Reshaping a nanobody against the Spt6 SH2 domain

The target is the SH2 domain of transcription elongation factor Spt6 from Emericella nidulans: PLFRPFNSTQAVEFLGSQSRGDVVIRPSSKGPDHLAVTWKVADGIFQHIDVLELDKENEFSVGRTLKVGGRFTYSDLDDLIFNHVKAMAKKVDEMMLHEKY

The starting binder is a 124-residue nanobody: QVQLVESGGGLVQTGDSLRLSCAASGRTSSIKAMGWFRQAPGKERELVAAIGVRYGRTYYADFAKGRFTISRDNAKNMLYLRMSSLKPEDTAVYYCAANTRPRGSLRPESYTYWGQGTQVTVSS

Folding the sequences together gives this model.
């Protein structure tokens, strides 16, 4: 996935027309050692995930270690998306289906 | 091995917008980052904005933040600089540059390939 040059408001606006579960990777307001992931949880519902980057090779790279919430650690963006974001999306889907039926 | 050709420069008035383009050709798969630099008469060449190829991350000089936008079209091997709210102090020759080394830098010395430049003149 590529970075979008969006702040949090622009990311939400962009995702409004996109599918549930889609993400935007973007700059973080916390500075150059952070990135943010905006996730479309459901229509009109979005979550912003701040990610601390460690061991960046250069200004344009992604950190070799990615930390979320002080507890979760991932080795790259694909790992973070698959094992953090999509895992939460699956749990939300299961909860919503269970409540409906 | 890499050729860069800028276009889109010209004479505009204060407050105008302008979009610069840079066409990359040759061994473009070796490019790790691209950038726009500018040089006013009597001044050193300075970074305007840069973008990494792999992730599309961007960097802007302080004077460019909020007014200029760098973007890249991977399919067309095109680099763009959209400049808005132009001021006379933006008058300069604008250069497209490409960095092929794995260790990125924002300094002009790190860029291997350069275009011929395109003049931007902003009148009062």
């Amino acid at each position: 996935p590529l970075f979008r040059p969006f702040n949090s408001t622009q990311a939400v606006e962009f995702l409004g027309s996109q599918s549930r579960g889609d993400v935007v990777i973007r700059p973080s307001s916390k500075g150059p050692d952070h990135l943010a992931v905006t996730w479309k949880v459901a229509d009109g519902i979005f979550q912003h995930i701040d990610v601390l980057e460690l061991d960046k090779e250069n200004e344009f790279s992604v950190g070799r270690t990615l930390k979320v919430g002080g507890r979760f650690t991932y080795s790259d963006l694909d790992d973070l998306i698959f094992n953090h974001v999509k895992a939460m999306a699956k749990k939300v889907d299961e909860m919503m289906l269970h409540e409906k039926y | 091995q890499v050729q860069l050709v800028e276009s889109g420069g010209g004479l505009v008035q204060t407050g105008d917008s302008l979009r610069l383009s840079c066409a990359a050709s040759g061994r473009t798969s070796s490019i790790k980052a691209m950038g726009w630099f500018r040089q006013a008469p009597g001044k050193e060449r300075e970074l305007v904005a840069a973008i990494g190829v792999r992730y599309g991350r961007t960097y802007y000089a302080d004077f460019a933040k909020g007014r200029f936008t760098i973007s890249r079209d991977n399919a067309k091997n095109m680099l763009y600089l959209r400049m808005s709210s132009l001021k006379p102090e933006d008058t300069a020759v604008y250069y497209c540059a490409a960095n092929t080394r794995p260790r990125g830098s924002l300094r002009p010395e790190s860029y291997t390939y350069w275009g011929q430049g395109t003049q931007v003149t902003v009148s009062s």

The site centers on a target loop running from Lys56 to Val62, with Glu53, Leu77 and the N-terminal residues around Phe3 nearby. Numbering is sequential along each chain, not an antibody scheme.

All structures and outcomes here are computed, not measured. At each step, a script makes substitutions in the working design, the best nanobody so far, and they carry forward only if the result ranks higher. Substituted residues always belong to the nanobody.

Q: What do Ala33Ser and Ser105Gly do? Ala33 in CDR1 rests against target Phe60, while Ser105 in CDR3 grazes target Glu59 and Phe60.

A: Predicted affinity increases, and this becomes the working design. Ser33 keeps the Phe60 contact, and Gly105 makes a backbone hydrogen bond to Glu59. Glycine's flexibility may let CDR3 settle closer, though either substitution could be responsible.

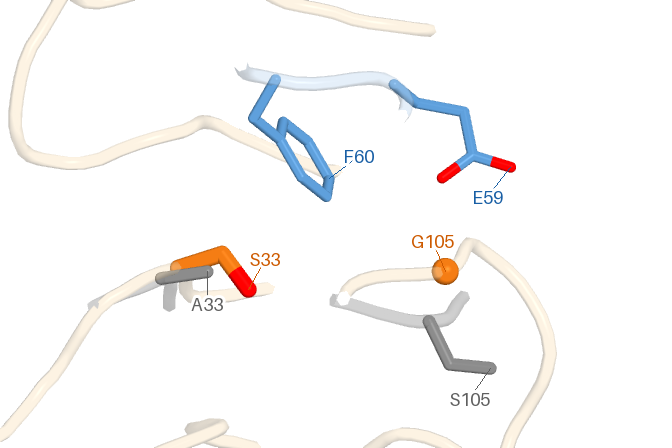
Ser105Gly and Ala33Ser near Glu59 and Phe60, with old side chains gray, new ones orange and target residues blue. Only one of the repeated predictions is pictured each time, with dashes for its possible hydrogen bonds; the text counts only contacts that most of the models share.

Q: How about Gly52Thr, Asn99Ala, Thr100Ser and Gly104Leu? Gly52 in CDR2 brushes target Phe60, and Gly104 brushes target Asn58 and Glu59. The other two make no lasting contact.

A: The variant ranks far lower and has no reliable binding pose. Side chains in place of the glycines may crowd the target loop.

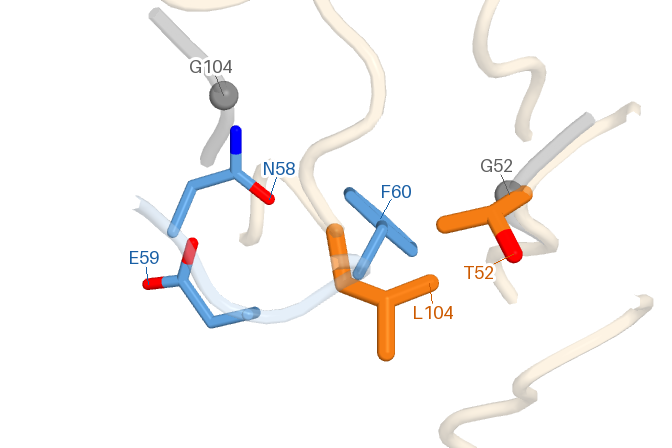
Gly104Leu and Gly52Thr, overlaid on the earlier pose, near target Asn58, Glu59 and Phe60.

Q: What follows from Lys32Ser, Ser33Ala and Arg103Tyr? Lys32 has no steady partner, Ser33 meets target Phe60, and Arg103 skims target Asn58.

A: Predicted affinity decreases sharply. Ala33 still meets Phe60, and Tyr103 lies against target Glu57 and Arg64. These contacts don't explain the drop, but losing two positive charges near an acidic loop might.

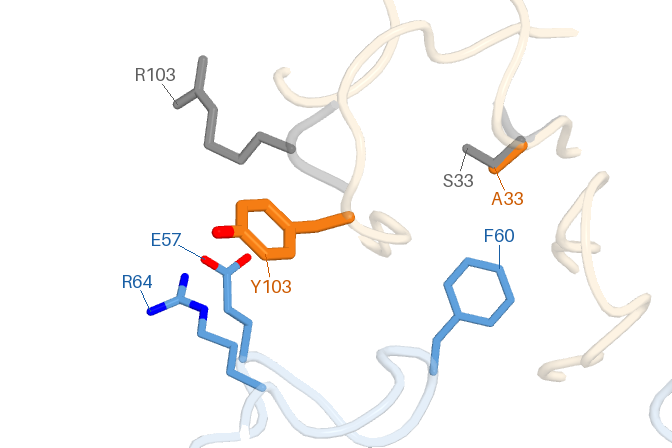
Ser33Ala and Arg103Tyr, with the old binder overlaid on the new pose, near target Glu57, Phe60 and Arg64.

Q: What happens with Gly52Thr, Gly104Tyr and Leu106Ile? The glycines lightly touch the target loop, and Leu106 leans on target Glu59 and Phe60.

A: They are predicted to be very damaging, leaving the placement uncertain. The same two glycines have again gained side chains, which suggests that at least one has little room.

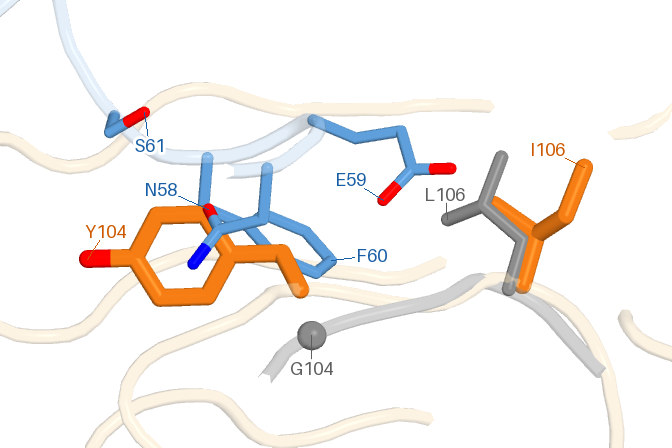
Gly104Tyr and Leu106Ile, overlaid on the earlier pose, near target Asn58 through Ser61.

Q: What about Arg54Lys, Tyr59Pro and Arg107Lys? Arg54 grazes target Leu2, and Arg107 has no regular contact. Tyr59 in CDR2 lies against target Glu59 and Phe60, hydrogen-bonding to the Glu59 backbone.

A: The trio ranks higher and is carried forward. Pro59 keeps the Phe60 contact, and the lysines behave like the arginines they replace. Tyr59's hydrogen bond disappears, as does one from the nanobody's Pro102 backbone to target Asn58, so the contacts don't account for the gain.

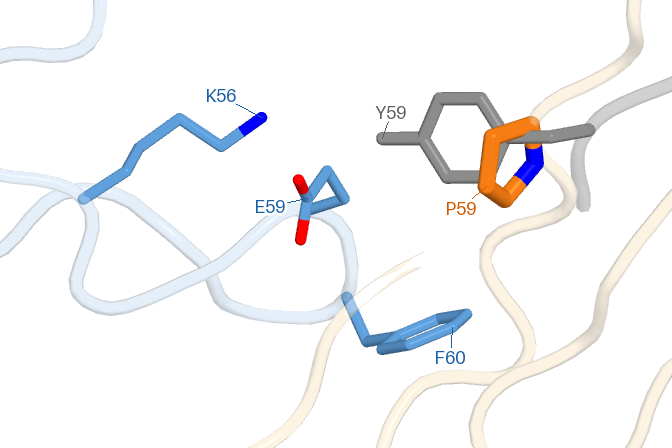
Tyr59Pro beside target Lys56, Glu59 and Phe60.

Q: How do Gly56Leu and Arg57Trp fare in CDR2? Gly56 skims target Leu2 and Phe3. Arg57 presses against target Phe3 and Phe60, forms a salt bridge with Glu53 and hydrogen-bonds to the Ser61 backbone, though it sits near the like-charged Lys56.

A: Predicted affinity decreases steeply, and no convincing complex emerges. Tryptophan can cover aromatic rings but cannot form the salt bridge, a plausible cost.

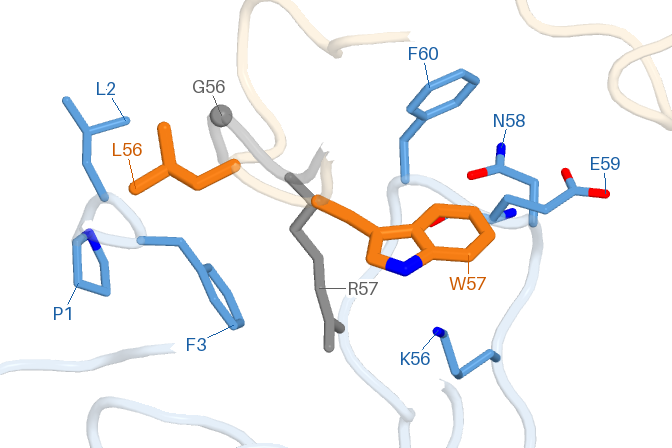
Arg57Trp and Gly56Leu, overlaid on the earlier pose, near target Leu2, Phe3 and Phe60.

Q: What comes of Gly52Thr, Lys54Arg, Pro102Ser and Leu106Pro? Gly52 and Lys54 brush target Phe60 and Leu2 respectively, Pro102 now has no steady partner, and Leu106 rests on target Glu59 and Phe60.

A: This set ranks much lower, with its docking unresolved. Threonine at 52 is a recurring suspect, and proline at 106 may also distort CDR3.

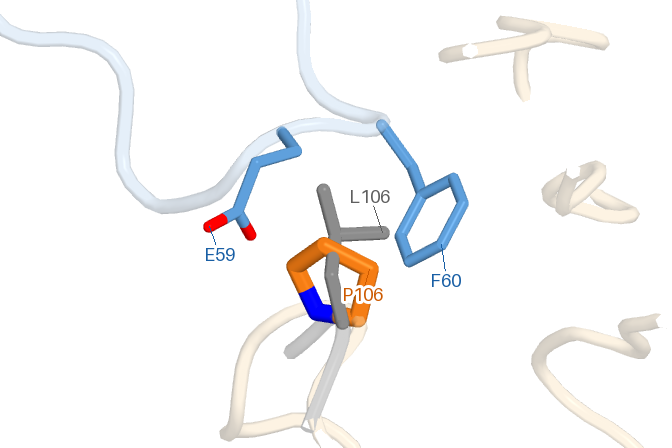
Leu106Pro, overlaid on the earlier pose, near target Glu59 and Phe60.

Q: And Gly56Trp with Arg57Trp? Gly56 lies at the edge of target Leu2 and Phe3, while Arg57 links target Phe3, Glu53, Phe60 and Ser61.

A: The pair is predicted to be severely damaging, and its position on the target is unclear. Two large rings may not fit where a glycine and a flexible arginine do.

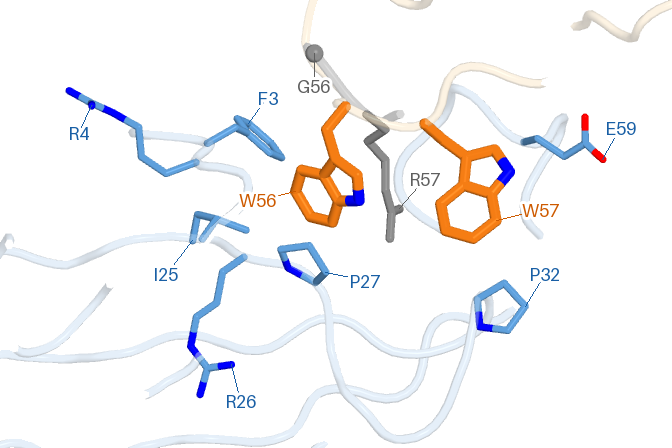
Arg57Trp and Gly56Trp with target Phe3, Arg4, Pro32 and Glu59.

Q: What is the effect of Ser29Phe, Lys32Asn, Leu106Val and Tyr111Phe? The two CDR1 residues have no lasting contact. Leu106 sits against target Glu59 and Phe60, and Tyr111 just reaches Phe60.

A: The combination is predicted to be advantageous and becomes the working design. Val106 keeps leucine's contacts, while Phe29, Asn32 and Phe111 make no steady ones. Elsewhere in the nanobody, Pro59 now reaches target Glu59, and Arg103 lies along target Glu57 and forms a salt bridge with it. A subtle shift of CDR3 may explain the gain, but no single substitution can be credited.

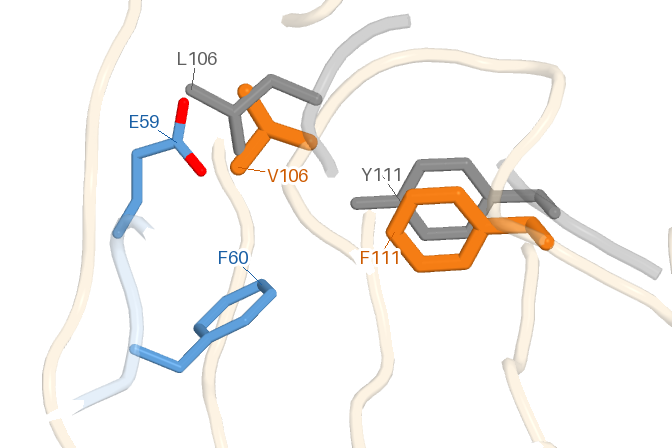
Leu106Val and Tyr111Phe beside target Glu59 and Phe60.

Q: Where do Ile51Trp, Arg57Met and Val106Trp lead? Ile51 grazes target Phe60, Arg57 pairs with target Glu53, and Val106 touches target Glu59 and Phe60.

A: Predicted affinity decreases greatly, with no trustworthy pose. Methionine offers a long, flexible chain but no charge, and the tryptophans may add too much bulk.

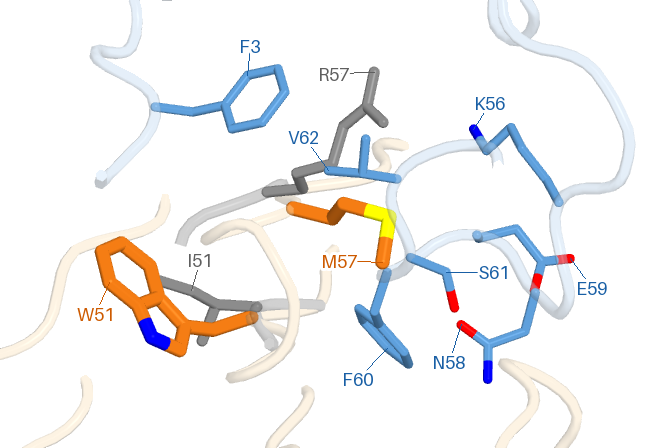
Arg57Met and Ile51Trp, overlaid on the earlier pose, near target Phe3, Phe60 and Ser61.

Q: What do Arg57Tyr and Val106Lys bring? Arg57 contacts target Phe3, Glu53, Phe60 and Ser61, and Val106 lies against target Glu59 and Phe60.

A: The design ranks far lower and finds no settled placement. Lysine might seem to suit Glu59, but it apparently cannot offset the lost arginine, or is itself unwelcome beside Phe60.

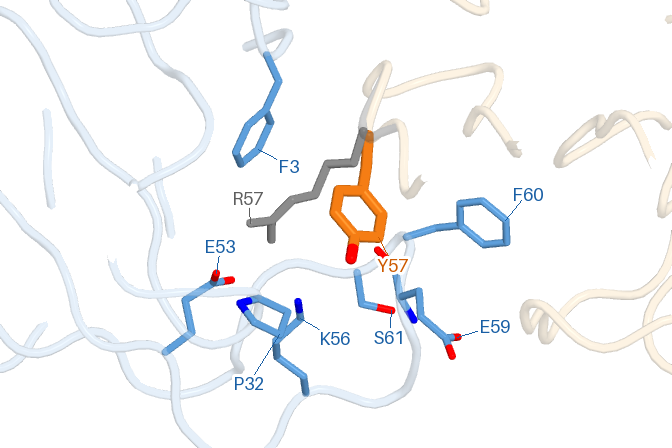
Arg57Tyr, overlaid on the earlier pose, near target Phe3, Glu53 and Phe60.

Q: What about Arg57Gln and Val106Thr? Arg57 bonds to target Glu53 and Ser61, while Val106 offers a nonpolar surface to target Phe60.

A: These are predicted to be highly damaging, and the binding mode is uncertain. Threonine keeps valine's shape, and glutamine can still donate hydrogen bonds, so arginine's charge and reach are the likelier loss.

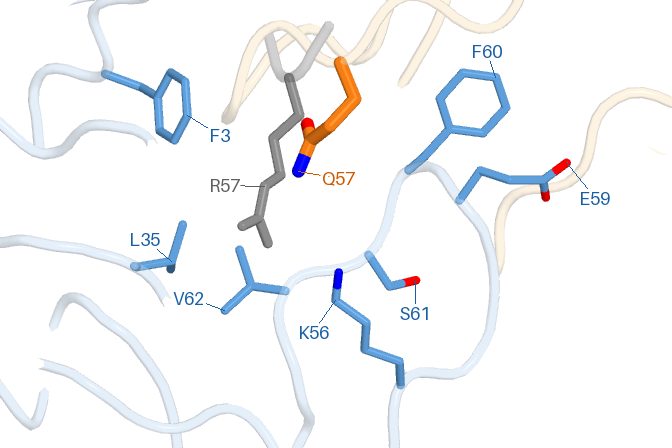
Arg57Gln with target Phe3, Leu35, Phe60 and Ser61.

Q: How do Ser33Asp, Arg57Gln and Gly105Ser play out? Ser33 meets target Phe60, Arg57 holds the Glu53 salt bridge, and Gly105 now only skims target Asn58, Glu59 and Phe60.

A: Predicted affinity decreases heavily, without a dependable pose. Removing a positive charge and adding a negative one probably suits this glutamate-rich site poorly.

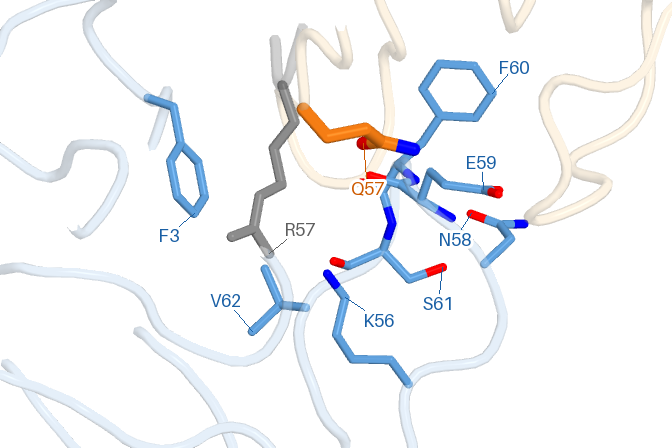
Arg57Gln, overlaid on the earlier pose, near target Phe3, Phe60 and Ser61.

Q: What if Asn32Lys, Ser33Ala, Gly105Ser and Phe111Tyr restore four starting residues? Ser33 touches target Phe60 and Gly105 brushes the target loop. The other two have no steady partners.

A: The result ranks lower, though less dramatically. Ala33 keeps the Phe60 contact, Ser105 and Tyr111 graze that ring, and Ser105 no longer reaches Asn58. Such similar contacts explain little, but the result agrees with the earlier gains involving these positions.

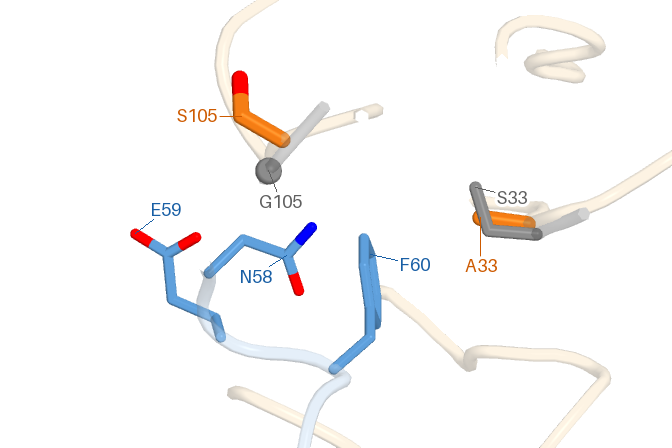
Gly105Ser and Ser33Ala beside target Asn58, Glu59 and Phe60.

Q: What do Ile51Leu and Gly52His do? Both original residues touch target Phe60 only lightly.

A: A large decrease in affinity is predicted. Leu51 still grazes Phe60 and His52 presses against it, but the nanobody's Tyr55 loses contact with target Ser61 and Val62. The histidine may act as a wedge, making one contact at the expense of others.

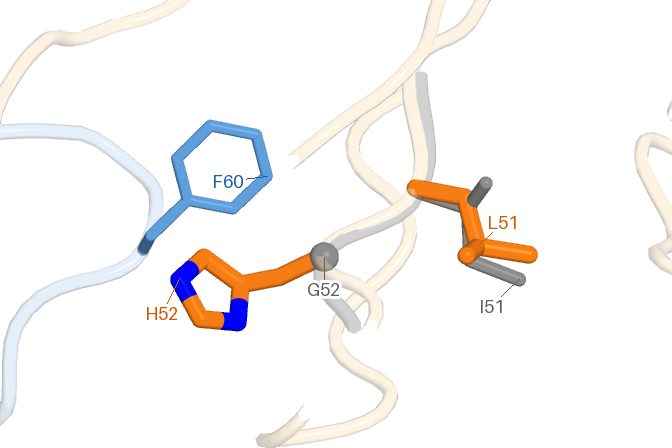
Gly52His and Ile51Leu, with the old binder overlaid on the new pose, near target Phe60.

Q: How about Ala50Val, Lys54Asp and Arg103His? Ala50 sits against target Phe60, Lys54 brushes target Leu2, and Arg103 forms its salt bridge with target Glu57.

A: The variant ranks much lower and cannot be placed reliably. Histidine, short and mostly neutral, is unlikely to keep the salt bridge. Valine's bulk and aspartate's charge could also contribute.

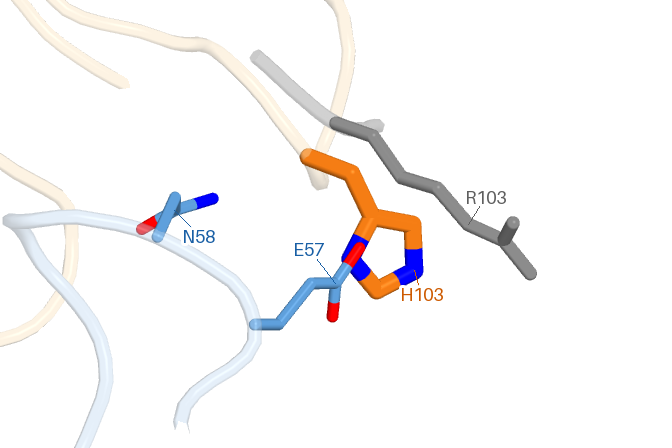
Arg103His, overlaid on the earlier pose, near target Glu57 and Asn58.

Q: What results from Ile51Leu, Arg57Ile, Arg103His and Val106Lys? Ile51 and Val106 border target Phe60, and the arginines pair with target Glu53 and Glu57.

A: Predicted affinity decreases drastically, and the complex is poorly defined. Giving up both salt bridges is a likely cause.

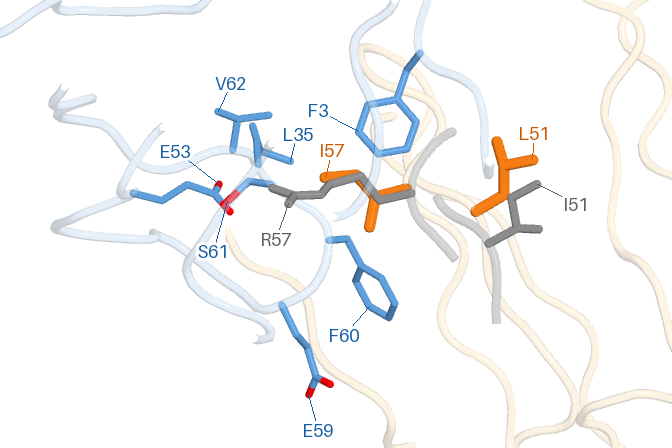
Arg57Ile and Ile51Leu with target Phe3, Glu53 and Phe60.

Q: What happens with Ser33Gly, Tyr55Trp and Gly56Asp? Ser33 touches target Phe60, and Gly56 skims target Leu2 and Phe3. Tyr55 in CDR2 nestles among target Phe3, Ser61, Val62 and Leu77, its backbone hydrogen-bonded to that of Phe3.

A: The set is predicted to be strongly damaging, with no clear pose. Tryptophan may fit that mostly hydrophobic niche poorly, and aspartate may disturb the CDR2 turn.

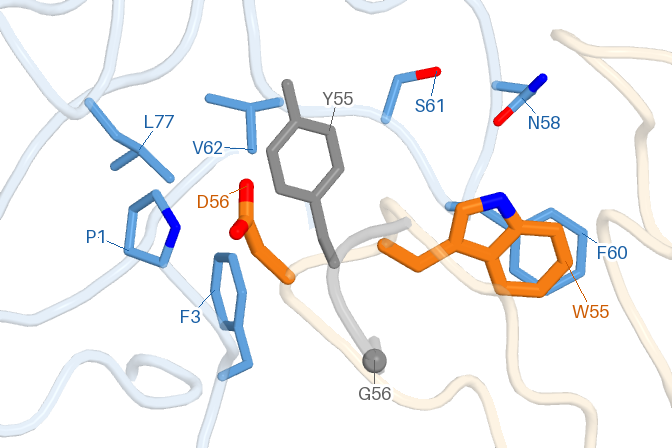
Tyr55Trp and Gly56Asp, overlaid on the earlier pose, near target Phe3, Val62 and Leu77.

Q: And Gly52Ser, Tyr55His and Gly105Asn? Both glycines brush target Phe60, while Tyr55 contacts target Phe3, Ser61, Val62 and Leu77.

A: This ranks far lower, and its placement is in doubt. Histidine is smaller and more polar than tyrosine and may fill the niche less well, though losing either glycine could matter too.

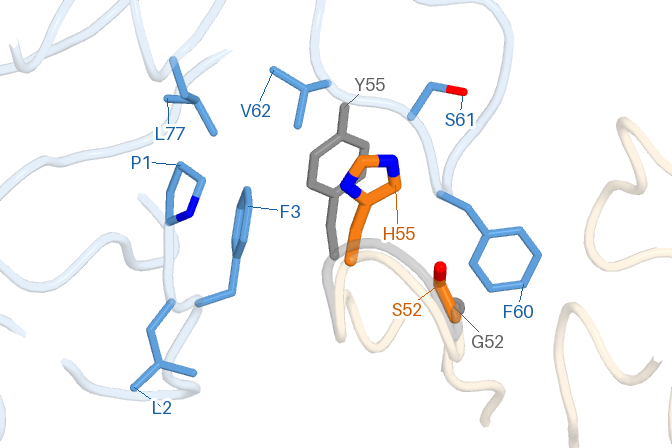
Tyr55His and Gly52Ser with target Phe3, Phe60, Val62 and Leu77.

The best design overall carries Ser29Phe, Lys32Asn, Ala33Ser, Arg54Lys, Tyr59Pro, Ser105Gly, Leu106Val, Arg107Lys and Tyr111Phe. It ranks far higher than the start and has a confidently predicted interface: QVQLVESGGGLVQTGDSLRLSCAASGRTFSINSMGWFRQAPGKERELVAAIGVKYGRTPYADFAKGRFTISRDNAKNMLYLRMSSLKPEDTAVYYCAANTRPRGGVKPESFTYWGQGTQVTVSS

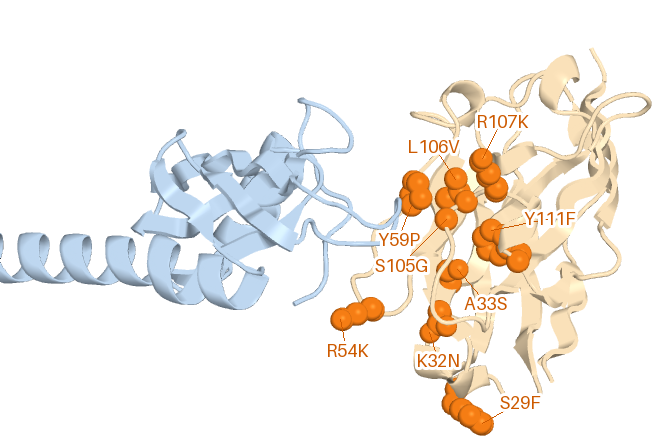
The whole final complex, with the target pale blue, the binder pale orange and side chains that differ from the start as orange spheres.

So what does this target want? The predictions favor surrounding its Phe60 with compact side chains, here the nanobody's Ser33, Ala50, Pro59 and Val106. They favor long, positive side chains facing its glutamates, with Arg57 reaching target Glu53 and Arg103 reaching target Glu57. They also favor tyrosine at nanobody position 55, against target Phe3, Val62 and Leu77.

The predictions favor keeping the nanobody's glycines at 52, 56 and 105, and at 104, whose backbone hydrogen-bonds to target Asn58 in the best design. They disfavor extra bulk around Phe60, new acidic residues and replacement of either interface arginine. Because every step combines substitutions, each preference is inferred from patterns across variants, with the most repeated support for Arg57 and Gly52.